Substitutions in a minibinder against a bacterial DUF3467 domain-containing protein

Target sequence: MSGELRLDIDKETAKGHYSNLAVFSHTPSEFFLDFALVQPQGVAQVVARIITSPQHAKALMRSLADNIRKYEAQYGPIPDLPGGLPKPEGPQA

Starting binder sequence: SGDIDEEAVLEILRGIDEELLERKVAREVERIVERYAERTGFEAYNVVILFDYERYLRMWAELIVEDVKTQEEAEEKAREVLEEYLQ

Predicted starting complex, target first:
Amino acid sequence: MSGELRLDIDKETAKGHYSNLAVFSHTPSEFFLDFALVQPQGVAQVVARIITSPQHAKALMRSLADNIRKYEAQYGPIPDLPGGLPKPEGPQA
Amino acid sequence: SGDIDEEAVLEILRGIDEELLERKVAREVERIVERYAERTGFEAYNVVILFDYERYLRMWAELIVEDVKTQEEAEEKAREVLEEYLQ
């Protein structure tokens, strides 16, 4: 028992946050995974921010992709957003 | 709370065309994220919005109900919102 790692979740964290927008950004040393709730009339609030390393962000992307493949194998294809994946795009100021 | 019938407000908002609402929400999100990226010094290249028409309208009805004192005020606001989408 002593010195053994375990993973737990407390009651507050288990409630979670509904999110309908994700914004990913980075510095040289950190990735920021911001999950936000957009409400009508342009009210938007980041409800959770995860900070992780570039290495972990890359691993997360791959792990999520794998989990999505498992989901689709069991339940069928997940429909794409309007005709496909979000397009790559450059910022426009 | 139970003083204003939120479901009546929601029913008015259901007059909004779903595809039109989705397109307008997508454009609004693009502006919101652009401003957020500018303020925080970030570049945002991966923006994913989950558009759930019924849930979005219910959030709208809740905001309207919270912002007014009477049923009549709530329904008038909902009709004003709907009018923006009838053109």

The site on this DUF3467 protein includes a strand, target Asn20 to His26, that pairs with strand 1 of the 87-residue binder. Binder helix 2 covers target Leu21, Val23 and Val46, while helix 3 gathers around target Pro40. Below, target residues are labelled as such, and all others belong to the binder. All structures and binding outcomes are computed predictions, not experimental measurements.

The predicted verdict on T40E with L50V is improved binding over the starting sequence. Thr40 in helix 2 has no stable partner, whereas Glu40 forms a salt bridge with target Arg49. In strand 1, Val50 gives up leucine's packing against target Asn20 but keeps the backbone hydrogen bond. The charge pair is the likelier cause, although neither substitution is tested alone. This variant becomes the parent sequence, the reference for later variants until one improves on it.

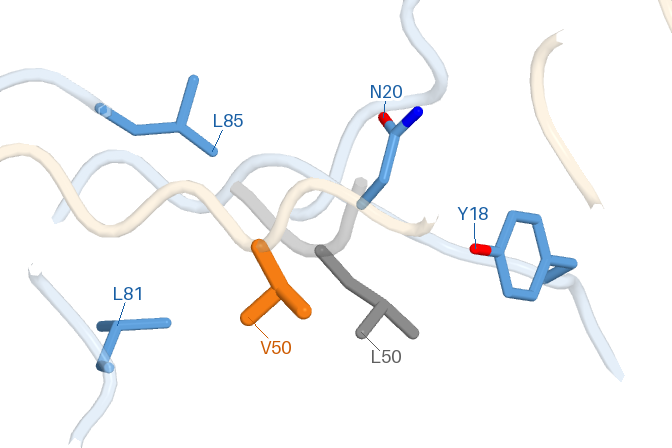
L50V near target Tyr18, Asn20, Leu81 and Leu85, with the old side chain gray, the new one orange and target residues blue. Throughout, dashed lines are the polar contacts of just the one model drawn; the text follows the consensus of the predictions, so the two can differ.

For Y45L, N46K and V47K together, predicted affinity is down. The loop residue Tyr45 lies against target Val23, Ser25 and Gly90, while leucine only grazes the site. Lys46 loses the backbone hydrogen bond to target Phe24, position 47 stays marginal, and the binder shifts. Disturbed strand pairing may be responsible.

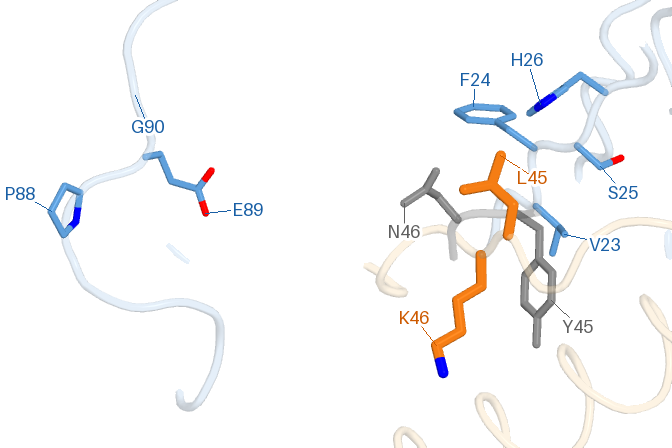
Y45L and N46K beside target Val23 to His26 and Pro88 to Gly90.

The modelled binding outcome for Y56L, relative to the parent sequence, is a loss. Tyr56 in helix 3 rests on target Gln39 and Pro40, whereas leucine merely brushes target Asn20 and Val38. Aromatic rings stack well on proline, and a shorter, branched side chain probably cannot supply that surface.

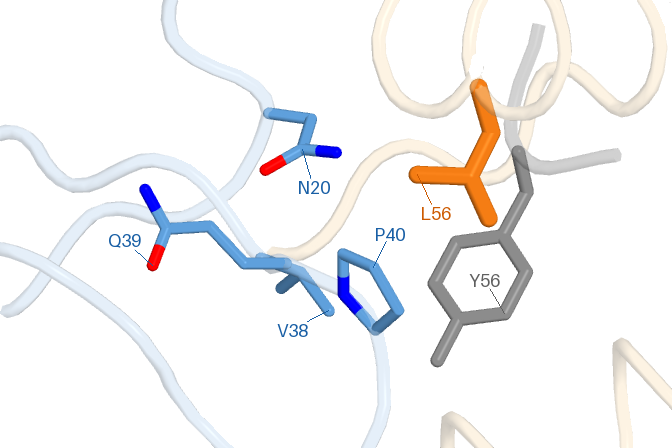
Y56L with target Asn20, Val38, Gln39 and Pro40.

The expected consequence of N46A is preserved binding. Both residues make the backbone hydrogen bond from strand 1 to target Phe24, suggesting that the asparagine side chain adds little. The parent sequence keeps Asn46.

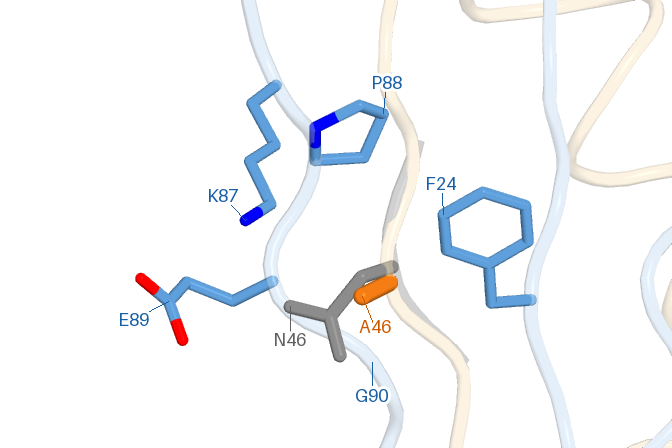
N46A with target Phe24 and Lys87 to Gly90.

The computed verdict on E40W with Y56I is greatly reduced binding. The substitutions remove both the charge that pairs with target Arg49 and the ring that meets target Gln39 and Pro40. The binder cannot be placed reliably, so the new contacts are unknown, as is each substitution's share of the loss.

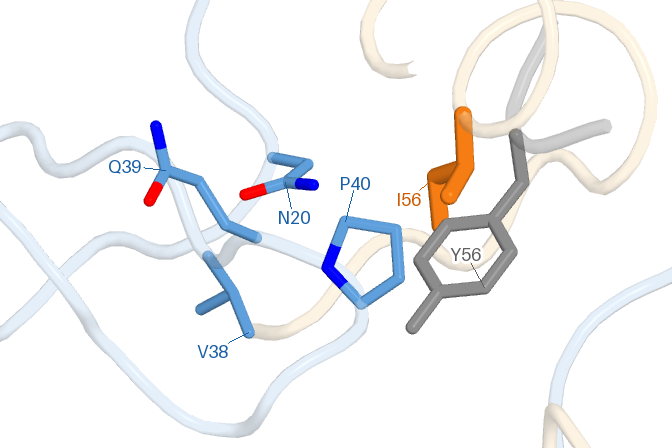
Y56I with target Asn20 and Val38 to Pro40.

For Y45I, predicted affinity is essentially flat. Isoleucine keeps the loop against target Val23 but loses target Ser25 and Gly90, and nearby Phe42 moves from target Val23 to target Phe32. Hydrophobic contact with target Val23 may be most of what position 45 needs. Tyr45 is retained.

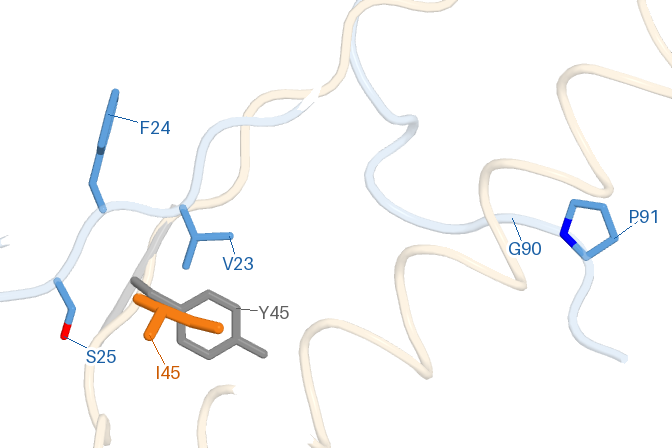
Y45I with target Val23 to Ser25, Gly90 and Pro91.

Against the parent sequence, the modelled outcome for Y56F is a wash. Phenylalanine still covers target Gln39 and Pro40 and also reaches target Val38. Taken with the leucine result, this suggests that the ring matters and the hydroxyl is dispensable. Tyr56 stays.

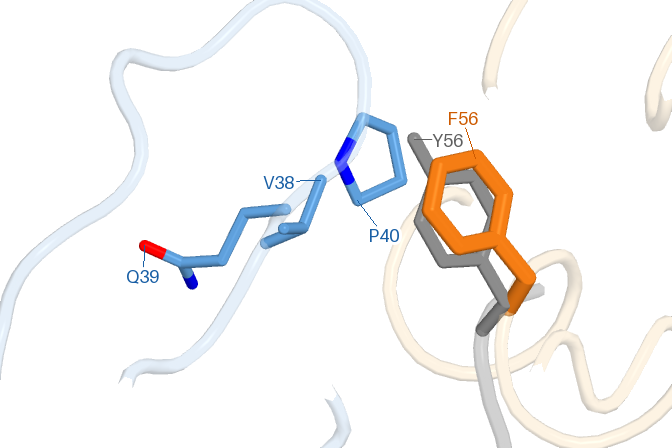
Y56F with target Val38, Gln39 and Pro40.

The predicted consequence of Y45S with V48A is weakened binding. Ser45 makes a backbone hydrogen bond to target Phe24 in place of Asn46, but lacks tyrosine's packing. Position 48 no longer pairs with target Ala22, and the binder sits differently. Shrinking both side chains plausibly unsettles the strand.

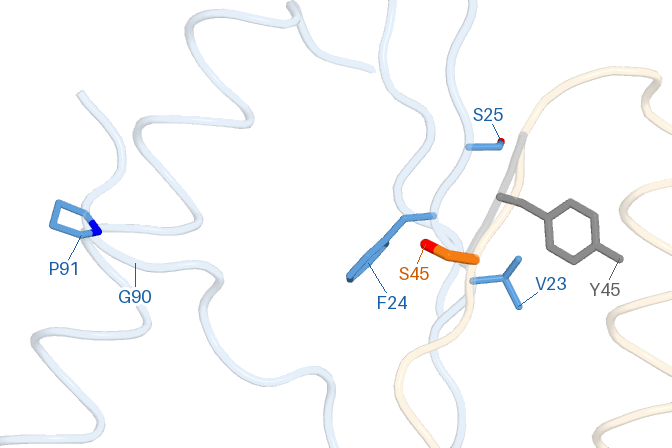
Y45S with target Val23 to Ser25, Gly90 and Pro91.

The computed verdict on I32V, Y45I and I49V is roughly unchanged binding. Val32 in helix 2 draws back from target Ala44, and Ile45 again holds only target Val23. In strand 1, Val49 keeps isoleucine's contact with target Leu85 and adds target Leu21. These hydrophobic replacements appear tolerated as a set, but are not carried forward.

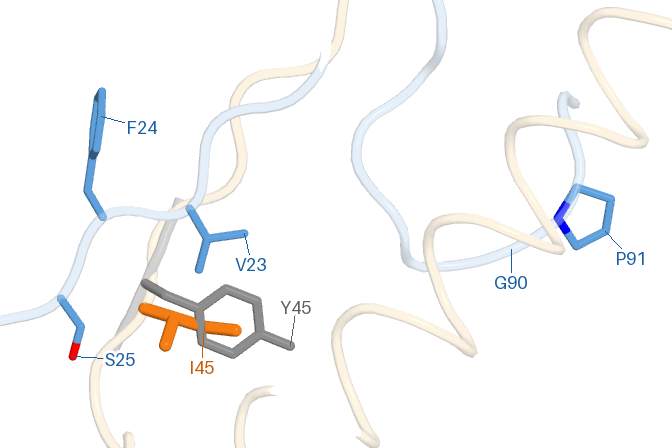
Y45I beside target Val23 to Ser25, Gly90 and Pro91.

For V50A with W60F, predicted affinity is about level. Ala50 keeps the backbone bond to target Asn20, which needs no large side chain, and touches target Leu81. Phe60 in helix 3 stays on target Pro40, as tryptophan does, and adds target Gln41. Neither is adopted.

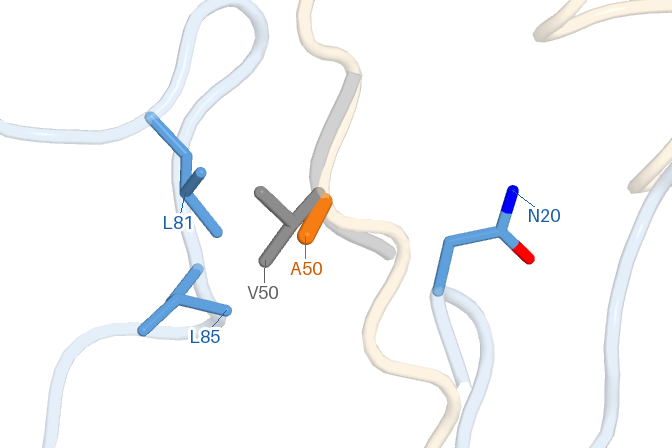
V50A with target Asn20, Leu81 and Leu85.

The expected binding outcome for V33R, compared with the parent sequence, is a loss. Val33 in helix 2 sits on target Leu21 and Val23, where arginine finds no lasting contact. Val29 and Tyr36 also lose packing, and the Glu40 salt bridge breaks. A long, charged side chain on this nonpolar patch seems to loosen contacts along the helix.

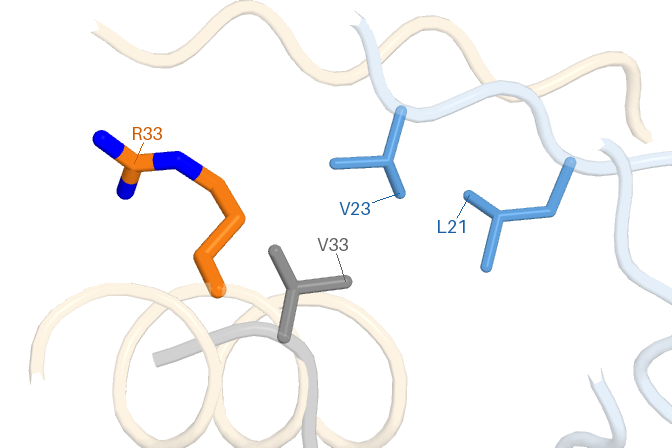
V33R with target Leu21 and Val23.

The modelled consequence of R55D with M59Y is weaker binding. In helix 3, Arg55 lies against target Tyr18, which the short aspartate scarcely reaches. Met59 contacts target Leu37, while tyrosine there has no consistent partner. Either lost contact could account for the result.

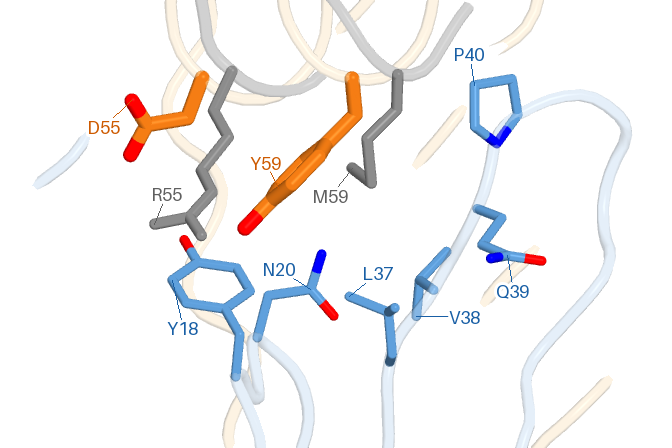
M59Y and R55D with target Tyr18, Asn20 and Leu37 to Pro40.

The predicted verdict on F51S, Y56F and L63F is reduced binding. Serine removes the contact between loop position 51 and target Leu85, and position 63 in helix 3 trades target Pro40 for target Gln41. Phe56 keeps its contacts and is neutral alone, so suspicion falls on the other two substitutions.

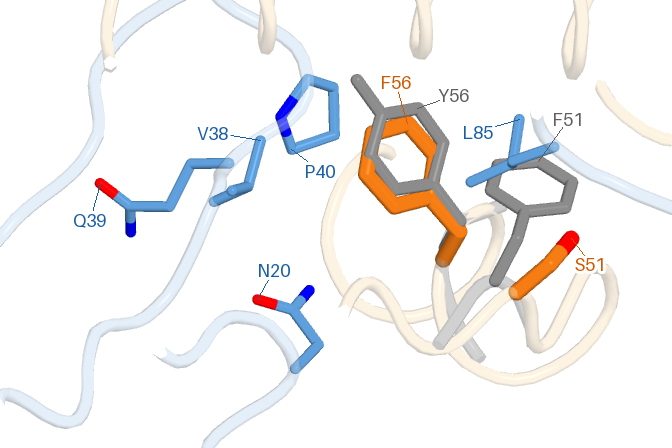
Y56F and F51S with target Asn20, Val38 to Pro40 and Leu85.

For M59R, computed affinity is little changed. Arginine leaves target Leu37 and lies along target Gln39 and Pro40, so its flexible chain apparently exchanges one contact for a comparable one. The parent sequence keeps Met59.

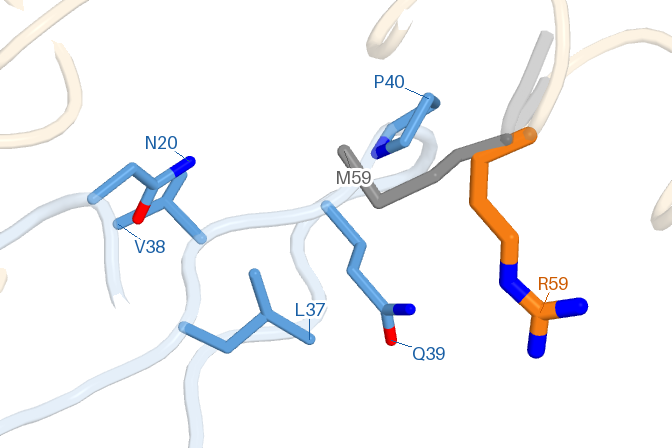
M59R with target Asn20 and Leu37 to Pro40.

The predicted binding outcome for I49F, relative to the parent sequence, is a large gain. Ile49 touches target Leu85 in a loop, whereas Phe49 packs against target Asn20, Leu21 and Val38 in the strands. Trp60 also picks up target Gln41. The larger ring probably fills a mostly hydrophobic space beside the paired strands that isoleucine and valine cannot span. This variant becomes the parent sequence.

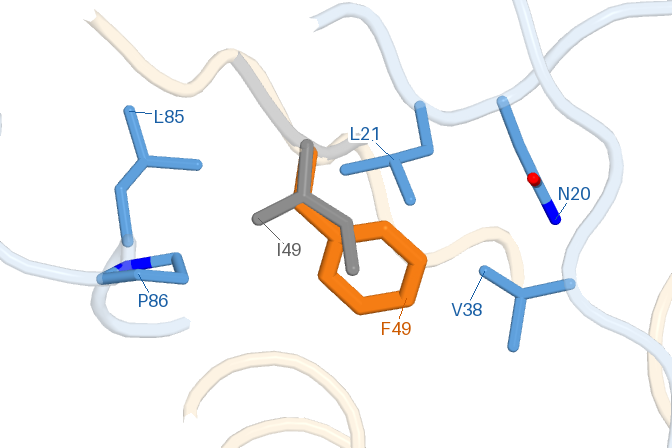
I49F with target Asn20, Leu21, Val38, Leu85 and Pro86.

The modelled consequence of A44E, F51L and V81Y is strengthened binding. Val81 in helix 4 makes no sustained contact, but Tyr81 packs against target Gln41 and hydrogen bonds to it, while Trp60 releases that residue. Loop position 44 keeps its backbone bond to target Ser25, and neither Phe51 nor Leu51 steadily engages the target in this background. Tyr81 is the most plausible contributor, though it is not isolated. All three enter the parent sequence.

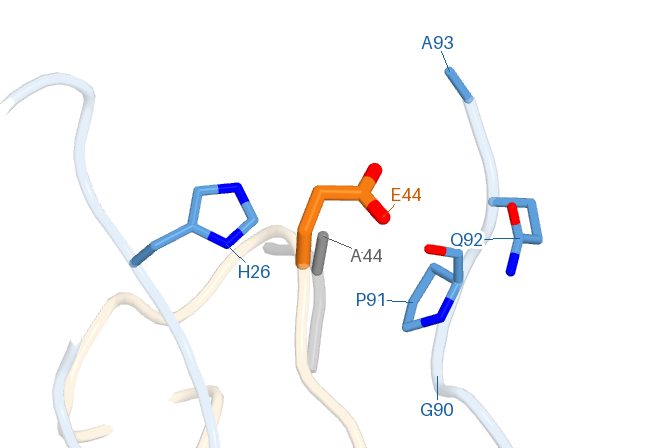
A44E with target His26 and Gly90 to Ala93.

The computed verdict on Y45E, R55Y and Y81V is sharply reduced binding. Glu45 loses tyrosine's hold on target Val23, Ser25, Gly90 and Pro91, and Val81 gives up target Gln41. Tyr55 keeps target Tyr18 and adds target Asn20 and Leu37, but the binder shifts, and Val29, Val33 and Phe42 lose hydrophobic contacts. A charge at position 45 may compound the removal of Tyr81, although the effects cannot be separated.

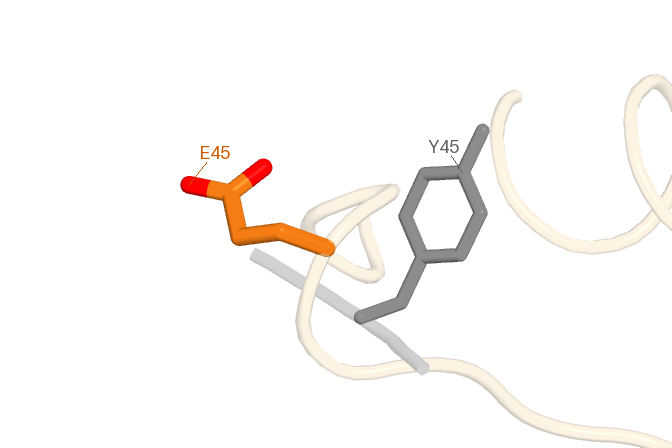
Y45E, with the old binder overlaid on the new pose and no target residue near enough to be drawn.

The best design carries T40E, A44E, I49F, L50V, F51L and V81Y, and is predicted to bind far better than the starting sequence, with a confidently modelled interface.

Final binder sequence: SGDIDEEAVLEILRGIDEELLERKVAREVERIVERYAEREGFEEYNVVFVLDYERYLRMWAELIVEDVKTQEEAEEKAREYLEEYLQ

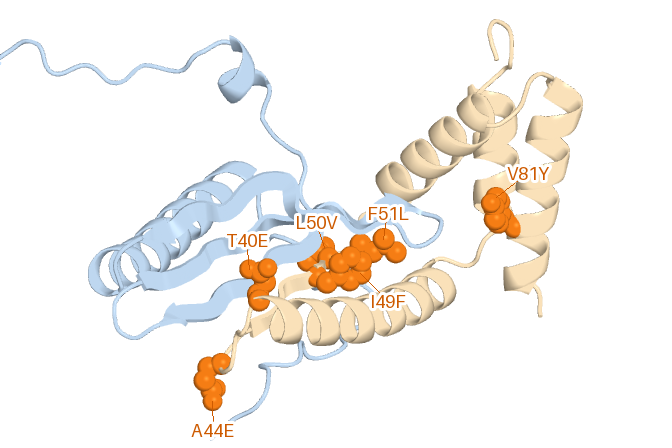
The final complex, with the target pale blue, the binder pale orange and side chains that differ from the start as orange spheres.

The predictions favor a binder whose positions 46, 48 and 50 pair through the backbone with target Phe24, Ala22 and Asn20, with phenylalanine at 49 reaching target Leu21 and Val38. They favor a compact nonpolar residue at 33, tyrosine or isoleucine at 45 against target Val23, and an aromatic ring at 56 on target Pro40. Glutamate at 40 opposite target Arg49 and tyrosine at 81 beside target Gln41 are supported only by combined substitutions. There is latitude for alanine at 46, arginine at 59, and alanine at 50 together with phenylalanine at 60. The predictions disfavor arginine at 33 and leucine at 56. Less directly, they argue against serine or glutamate at 45, changes that break the strand pairing, and changes that strip helix 3 of its packing on target Tyr18 and Pro40.